User: How does a binder cover a surface where exposed methionines and a glycine-rich loop lie beside charged and polar helices? The target is a bacterial hemerythrin-like domain-containing protein.

Target: MSDPSQGLKEFFTLEHRQCDGKWAEVESAVGAGAADAVATSWSAFQSDLQKHLRMEEEVLFPAFEQATGMTEGGPTFVMRSEHEQMRGLLEQMGAAADGGEHEELIDLGDTLLMLIQQHNQKEEHMLYPMAEQALAADWTKIRERLAEY

Starting 94-residue minibinder: DDEDEEEILAELLEVLKKLPSLPPAKRKRILKYLIMFLIMFFMFLRSAAAAEAADSSGGSRRKRRRRRRWRALQKQQPKTYRRALKNILREVRR

The predicted pose of the binder on its target:
Amino acid sequence: MSDPSQGLKEFFTLEHRQCDGKWAEVESAVGAGAADAVATSWSAFQSDLQKHLRMEEEVLFPAFEQATGMTEGGPTFVMRSEHEQMRGLLEQMGAAADGGEHEELIDLGDTLLMLIQQHNQKEEHMLYPMAEQALAADWTKIRERLAEY
Amino acid sequence: DDEDEEEILAELLEVLKKLPSLPPAKRKRILKYLIMFLIMFFMFLRSAAAAEAADSSGGSRRKRRRRRRWRALQKQQPKTYRRALKNILREVRR
């Protein structure tokens, strides 16, 4: 549900749910044995996830760091490290998808989902609430910039 | 892995020992860093314990491969937390 009063935590949490849905589409396509659908759904998923990671790295995390003073000793350091772990998995998954290795794609995807789930819990329960409070005055501008992605 | 955990404990103790001697404003800032670090580290430890429990269960060859990949990723995480804690220590010493 789109709501003009949507805050920062709700915005990014919805992004997480949308990425979850895109991966479920890949799983469904693989289960159906529909090779063209696997290629299409994989492309949509990895594009969506990469966009989400960039929104955080380029907009959210820098704004949070500036507002709170929490830089190398704060939570965004850990979040960025986990983003790089996700990118490593995405690279391997892309190779599997390109090669038609759908079992390998799903095996890697199961591992990526475990990483994403743990990562998202830290964001949704700790980082996003803190960021929403720290960035309340700036949220309108931040949301405008996020719309450019 | 045991080496990273020992280093994390040693560095955490060093931060705690220095807290009372810090100026009040700096002490509050370092406490905020520590609280955030501990929350994330506890969540990591919880997820690592769950991965170990799942790894011991029986299952297909695919499930075992998935668990091995996840465990390998979890083994690298202590290095990240060790570096985060070193960054907090650097702020304490500044």

Model: It has to bury the greasy groups while leaving the polar ones a partner or access to water. All structures and effects here come from computation, with no experimental measurement.

User: What happens with serine in place of the binder's Lys32, leucine in place of Ile39, lysine in place of Met40 and phenylalanine in place of Arg83?

Model: The originals touch target Met70, Pro75, Phe77, Val78, Lys122 and Met126. The predicted effect is strongly negative, and no reliable binding arrangement emerges. Lysine's charge near a hydrophobic patch is one possible cause.

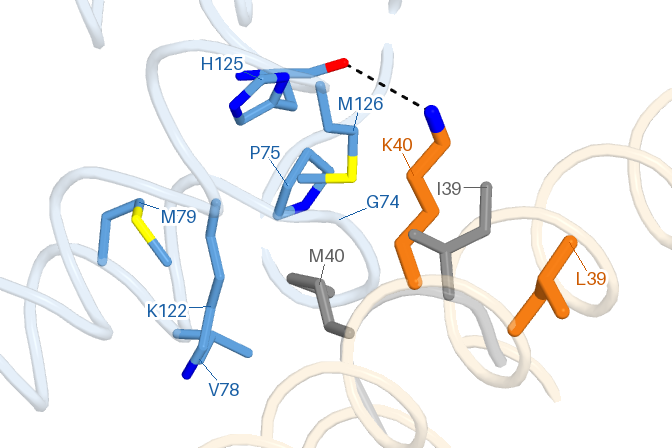
Lysine in place of Met40 and leucine in place of Ile39 near target Val78 and Met126, with old side chains gray, new orange and target blue. The close-ups each come from a single predicted structure, whose polar contacts are dashed; a bond that most other predictions lack is treated as absent in the text.

User: And valine in place of Ala51?

Model: Ala51 has no consistent partner. Predicted affinity hardly moves, although valine reaches target Met114, so alanine stays.

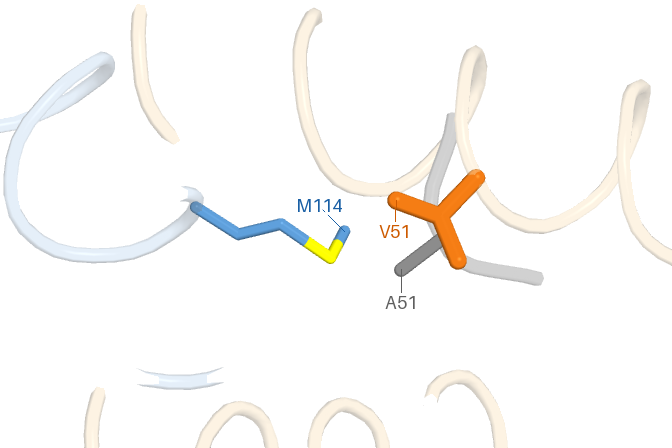
Valine in place of Ala51, beside target Met114.

User: Glycine in place of Thr80, with valine in place of Asn87?

Model: Thr80 hydrogen-bonds to target Ser81, and Asn87 to target Glu72's backbone. The calculation disfavors the pair. Valine still touches the loop, but both side-chain hydrogen bonds disappear, a likely cost.

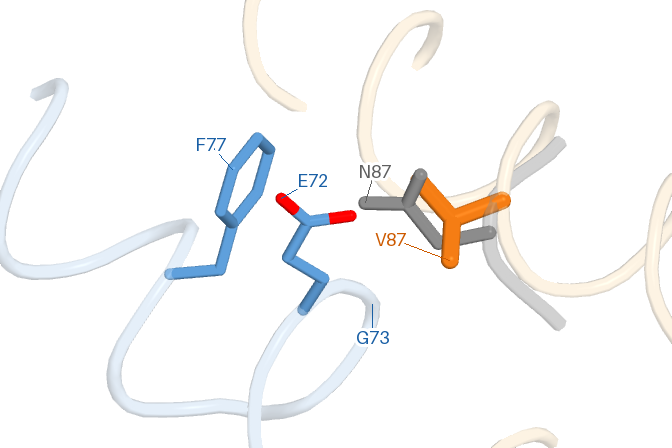
Valine in place of Asn87, near target Glu72 and Gly73.

User: Valine in place of Met36?

Model: Met36 sits against target Met70, Pro75, Met126 and Met130. This substitution is expected to enhance affinity and is carried forward. Valine keeps the same partners, perhaps sacrificing less flexibility on binding.

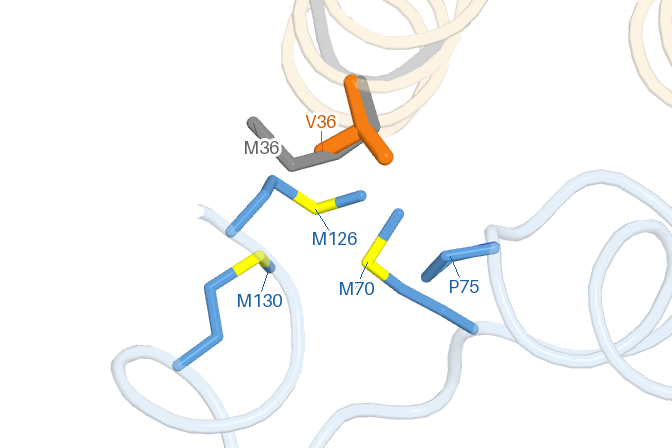
Valine in place of Met36, among target Met70, Pro75, Met126 and Met130.

User: Valine in place of Met40, and methionine in place of Arg69?

Model: Met40 touches target Pro75, Val78, Lys122 and Met126; Arg69 forms a salt bridge with target Glu104. By the score, this is inferior to the best design so far. Valine retains only target Met126, and methionine only target Leu108. The lost charge pair may matter.

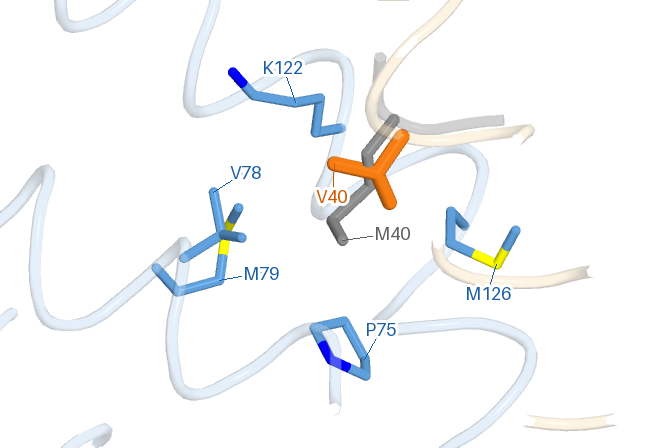
Valine in place of Met40, near target Val78 and Met126.

User: Aspartate in place of Ser47, threonine in place of Arg66, methionine in place of Trp70 and glutamine in place of Ala72?

Model: The first three line target Asp110, Met114, Leu115 and Gln118; Ala72 lacks a partner. The set is computed to be favorable and is kept. Methionine still covers target Met114 and Leu115, while binder Arg46 and the Leu73 backbone gain hydrogen bonds to target Gln121 and Gln85, respectively. Less bulk may let the helices settle, though no substitution can be credited alone.

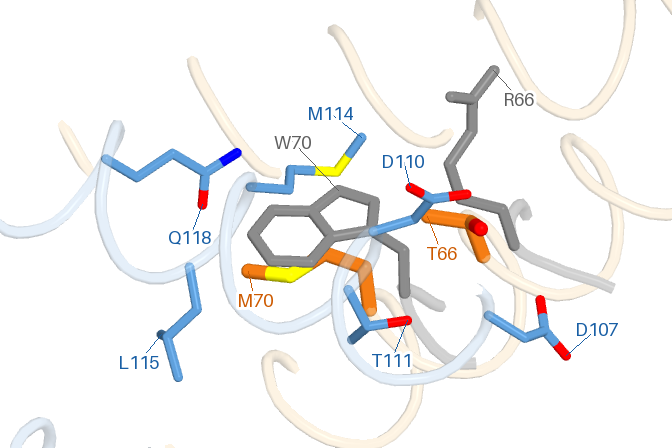
Methionine in place of Trp70 and threonine in place of Arg66, near target Asp110, Met114 and Leu115.

User: Alanine in place of Met43, methionine in place of Phe44, glycine in place of Asp47 and isoleucine in place of Asn87?

Model: Met43 touches target Gln121 and Lys122, Asp47 meets target Gln118, and Asn87 hydrogen-bonds to target Glu72; Phe44 has no regular contact. This round is strongly disfavored by the calculation. Alanine and glycine cover less surface, and isoleucine touches the loop without hydrogen bonding. Glycine may also loosen the helix.

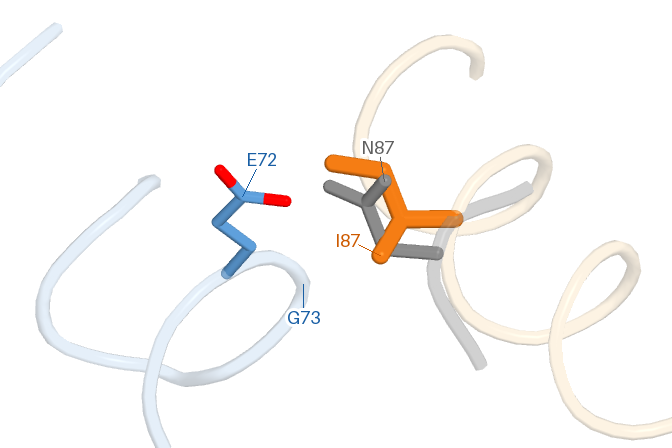
Isoleucine in place of Asn87, beside target Glu72 and Gly73.

User: Asparagine in place of Asp47?

Model: Asp47 rests against target Gln118. The computed effect is neutral, so aspartate remains. Asparagine keeps that contact, suggesting the charge is dispensable.

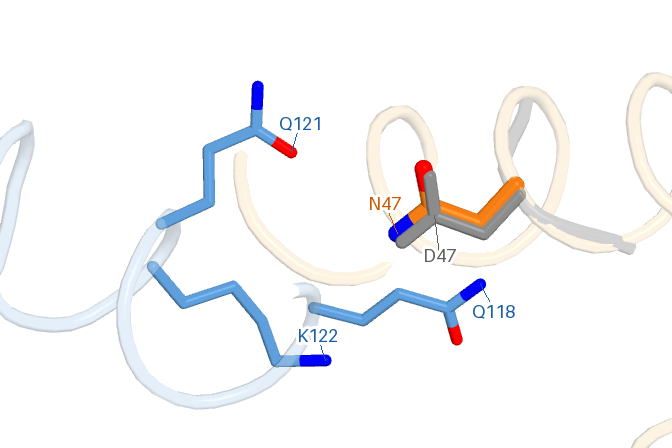
Asparagine in place of Asp47, near target Gln118 and Lys122.

User: Histidine in place of Arg29, with threonine in place of Met40?

Model: Arg29 has no stable partner; Met40 touches target Pro75, Val78 and Met126. The predicted effect is positive, making this the best design so far. Histidine reaches target Gly69, threonine retains target Val78 and Met126, and binder Tyr33 shifts a hydrogen bond from target Gly69 to Gly73. A better fit to the loop could stem from either substitution.

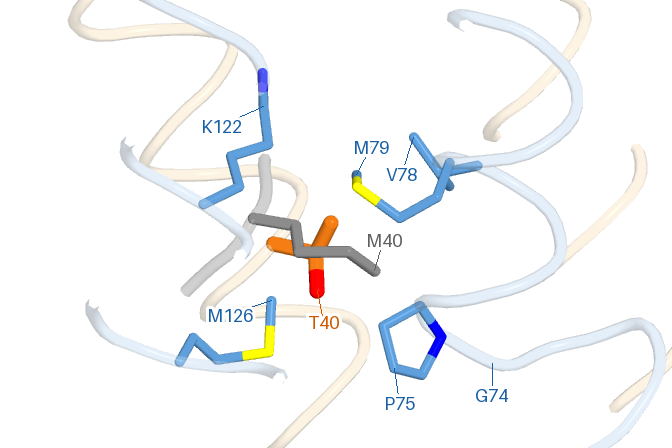
Threonine in place of Met40, near target Val78 and Met126.

User: Aspartate in place of both Arg65 and Leu73, glutamate in place of Gln74 and proline in place of Arg83?

Model: In order, these meet target Asp107, Gln85, Gln118 (faintly) and Phe77. The combination is expected to reduce affinity sharply. The binder shifts, and none of the new acids finds a partner. Reversing a salt bridge's charge and putting proline in a helix probably both hurt.

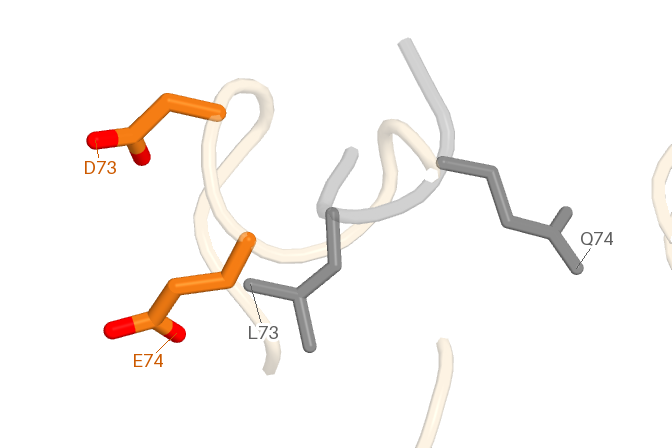
Aspartate in place of Leu73 and glutamate in place of Gln74, with the old binder overlaid on the new pose.

User: Glutamate in place of Tyr33, and aspartate in place of Glu91?

Model: Tyr33 covers target Met70 and hydrogen-bonds to the backbone of target Thr71 and Gly73; Glu91 grazes that loop. The pair is computed to be unfavorable. Both replacements stay near the loop, but tyrosine's ring and hydrogen bonds are gone, plausibly explaining the loss.

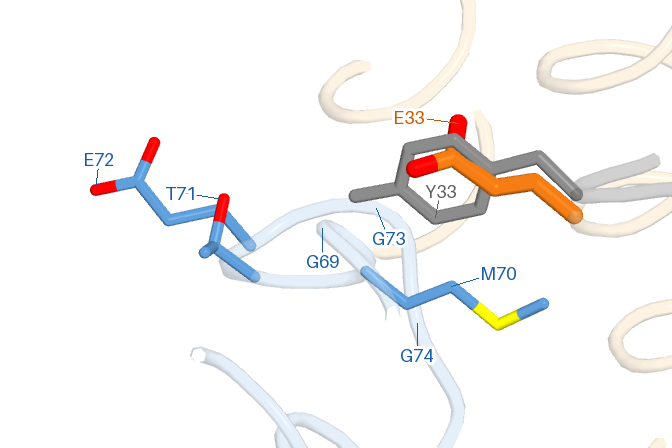
Glutamate in place of Tyr33, beside target Met70, Thr71 and Gly73.

User: Aspartate in place of Leu38?

Model: Leu38 makes no lasting target contact. The predicted effect is negative. Aspartate makes none either, but may destabilize the binder's own fold; binder Lys32 and Gln77 lose contacts.

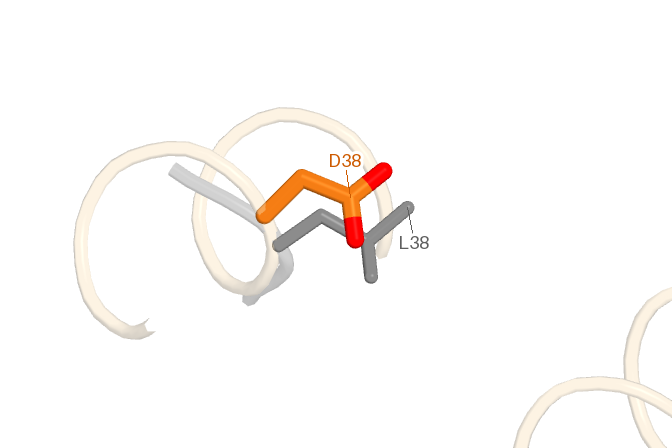
Aspartate in place of binder Leu38.

User: Threonine in place of Ile39?

Model: Ile39 only brushes target Met126. The designs are about level by the score, and isoleucine stays. Threonine meets that methionine more fully, while binder Lys32 leaves target Met70, possibly an even trade.

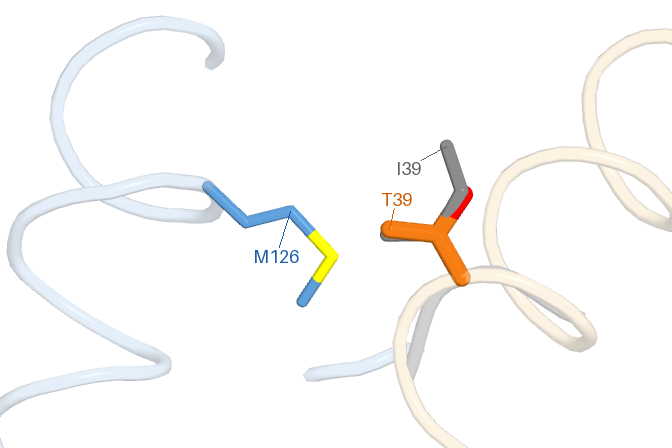
Threonine in place of Ile39, beside target Met126.

User: Glutamine in place of Glu3?

Model: Glu3, in the first helix, lies outside the interface. Expected affinity is essentially unchanged, presumably because glutamine has no partner either. It is not kept.

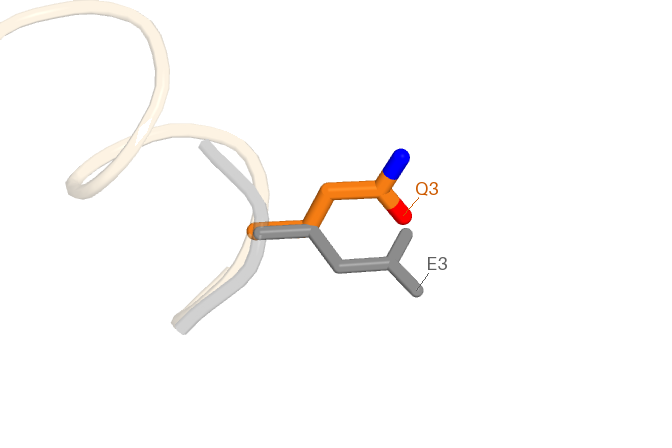
Glutamine in place of binder Glu3.

User: Aspartate in place of Gln76, with leucine in place of Ala84?

Model: Gln76 hydrogen-bonds to target Gln85, and Ala84 nestles against target Gly73 and Phe77. The calculation disfavors this round. Leucine adds target Gly74, but aspartate loses the hydrogen bond. That loss or crowding at the loop could be responsible.

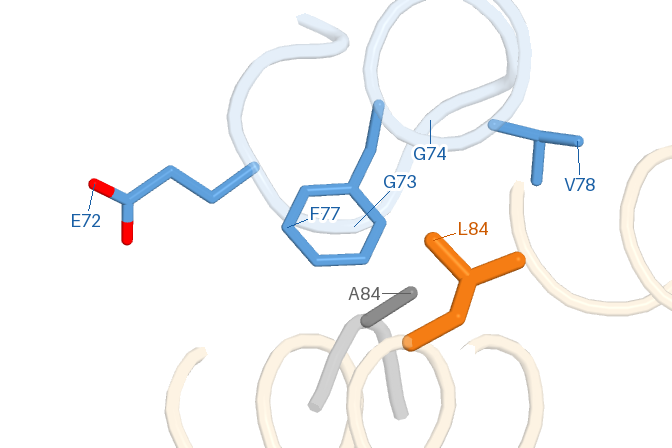
Leucine in place of Ala84, near target Gly73, Gly74 and Phe77.

User: Tyrosine in place of Arg62, asparagine in place of both Arg65 and Arg69, and alanine in place of Leu73?

Model: The arginines form salt bridges with target Asp110 and Asp107; Leu73 meets target Gln85. These substitutions are expected to reduce affinity. Alanine touches target Leu115 instead, and the arginine bridges vanish. New ones from binder Lys63 to target Glu103 and Asp107 apparently do not compensate.

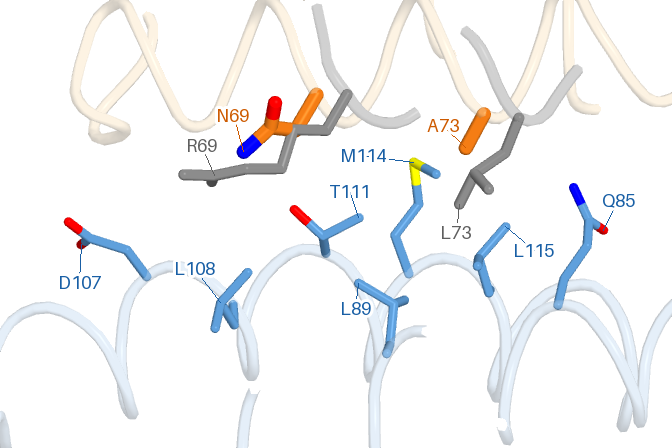
Alanine in place of Leu73 and asparagine in place of Arg69, near target Gln85, Asp107 and Leu115.

User: Phenylalanine in place of Val36, proline in place of Asp47, aspartate in place of Leu73 and glutamate in place of Gln74?

Model: Val36 touches target Met70, Pro75 and Met130; the others meet target Lys122, Gln85 and, faintly, Gln118, respectively. The result is far inferior by the score. Phenylalanine touches target Pro75 and Met126, proline forfeits a salt bridge, and aspartate only skims the surface. Excess bulk and a distorted helix are plausible causes.

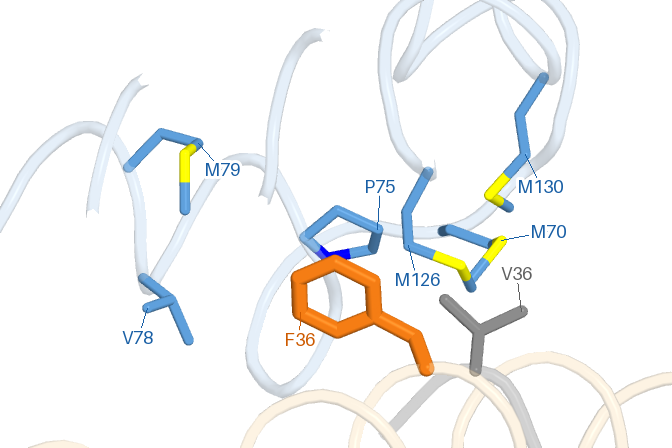
Phenylalanine in place of Val36, near target Met70, Pro75 and Met126.

User: Which design is best overall?

Model: The one with histidine in place of Arg29, valine in place of Met36, threonine in place of Met40 and Arg66, aspartate in place of Ser47, methionine in place of Trp70 and glutamine in place of Ala72. It is far superior to the start by the score, with a confidently predicted interface.

Its sequence: DDEDEEEILAELLEVLKKLPSLPPAKRKHILKYLIVFLITFFMFLRDAAAAEAADSSGGSRRKRRTRRRMRQLQKQQPKTYRRALKNILREVRR

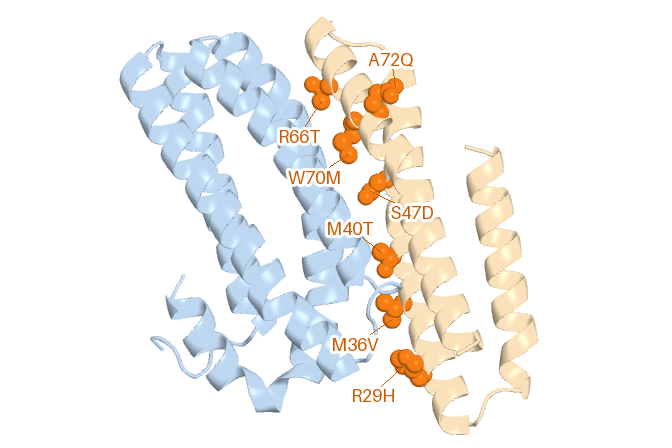
The final complex, with the target pale blue, the binder pale orange and changed side chains as orange spheres.

User: What does this target want from a binder?

Model: On the binder's second helix, the predictions favor compact Val36 against the target's methionine cluster, the only gain traced to a single substitution. Beside it they favor Tyr33 hydrogen-bonding to the loop, and His29 together with Thr40. On the third helix, they favor arginines at 62, 65 and 69 facing the target's aspartates, methionine at 70 over target Met114 and Leu115, leucine at 73, hydrogen-bonding side chains at 76, 80 and 87, and a small residue at 84. Those preferences are less certain, since they come from grouped substitutions.

The calculations disfavor designs that put glycine or proline in the contacting helices, lysine at 40, a bulky ring at 36, or acids at 33, 65, 73 and 76. They also favor leaving Leu38 hydrophobic, even though it has no partner on the target.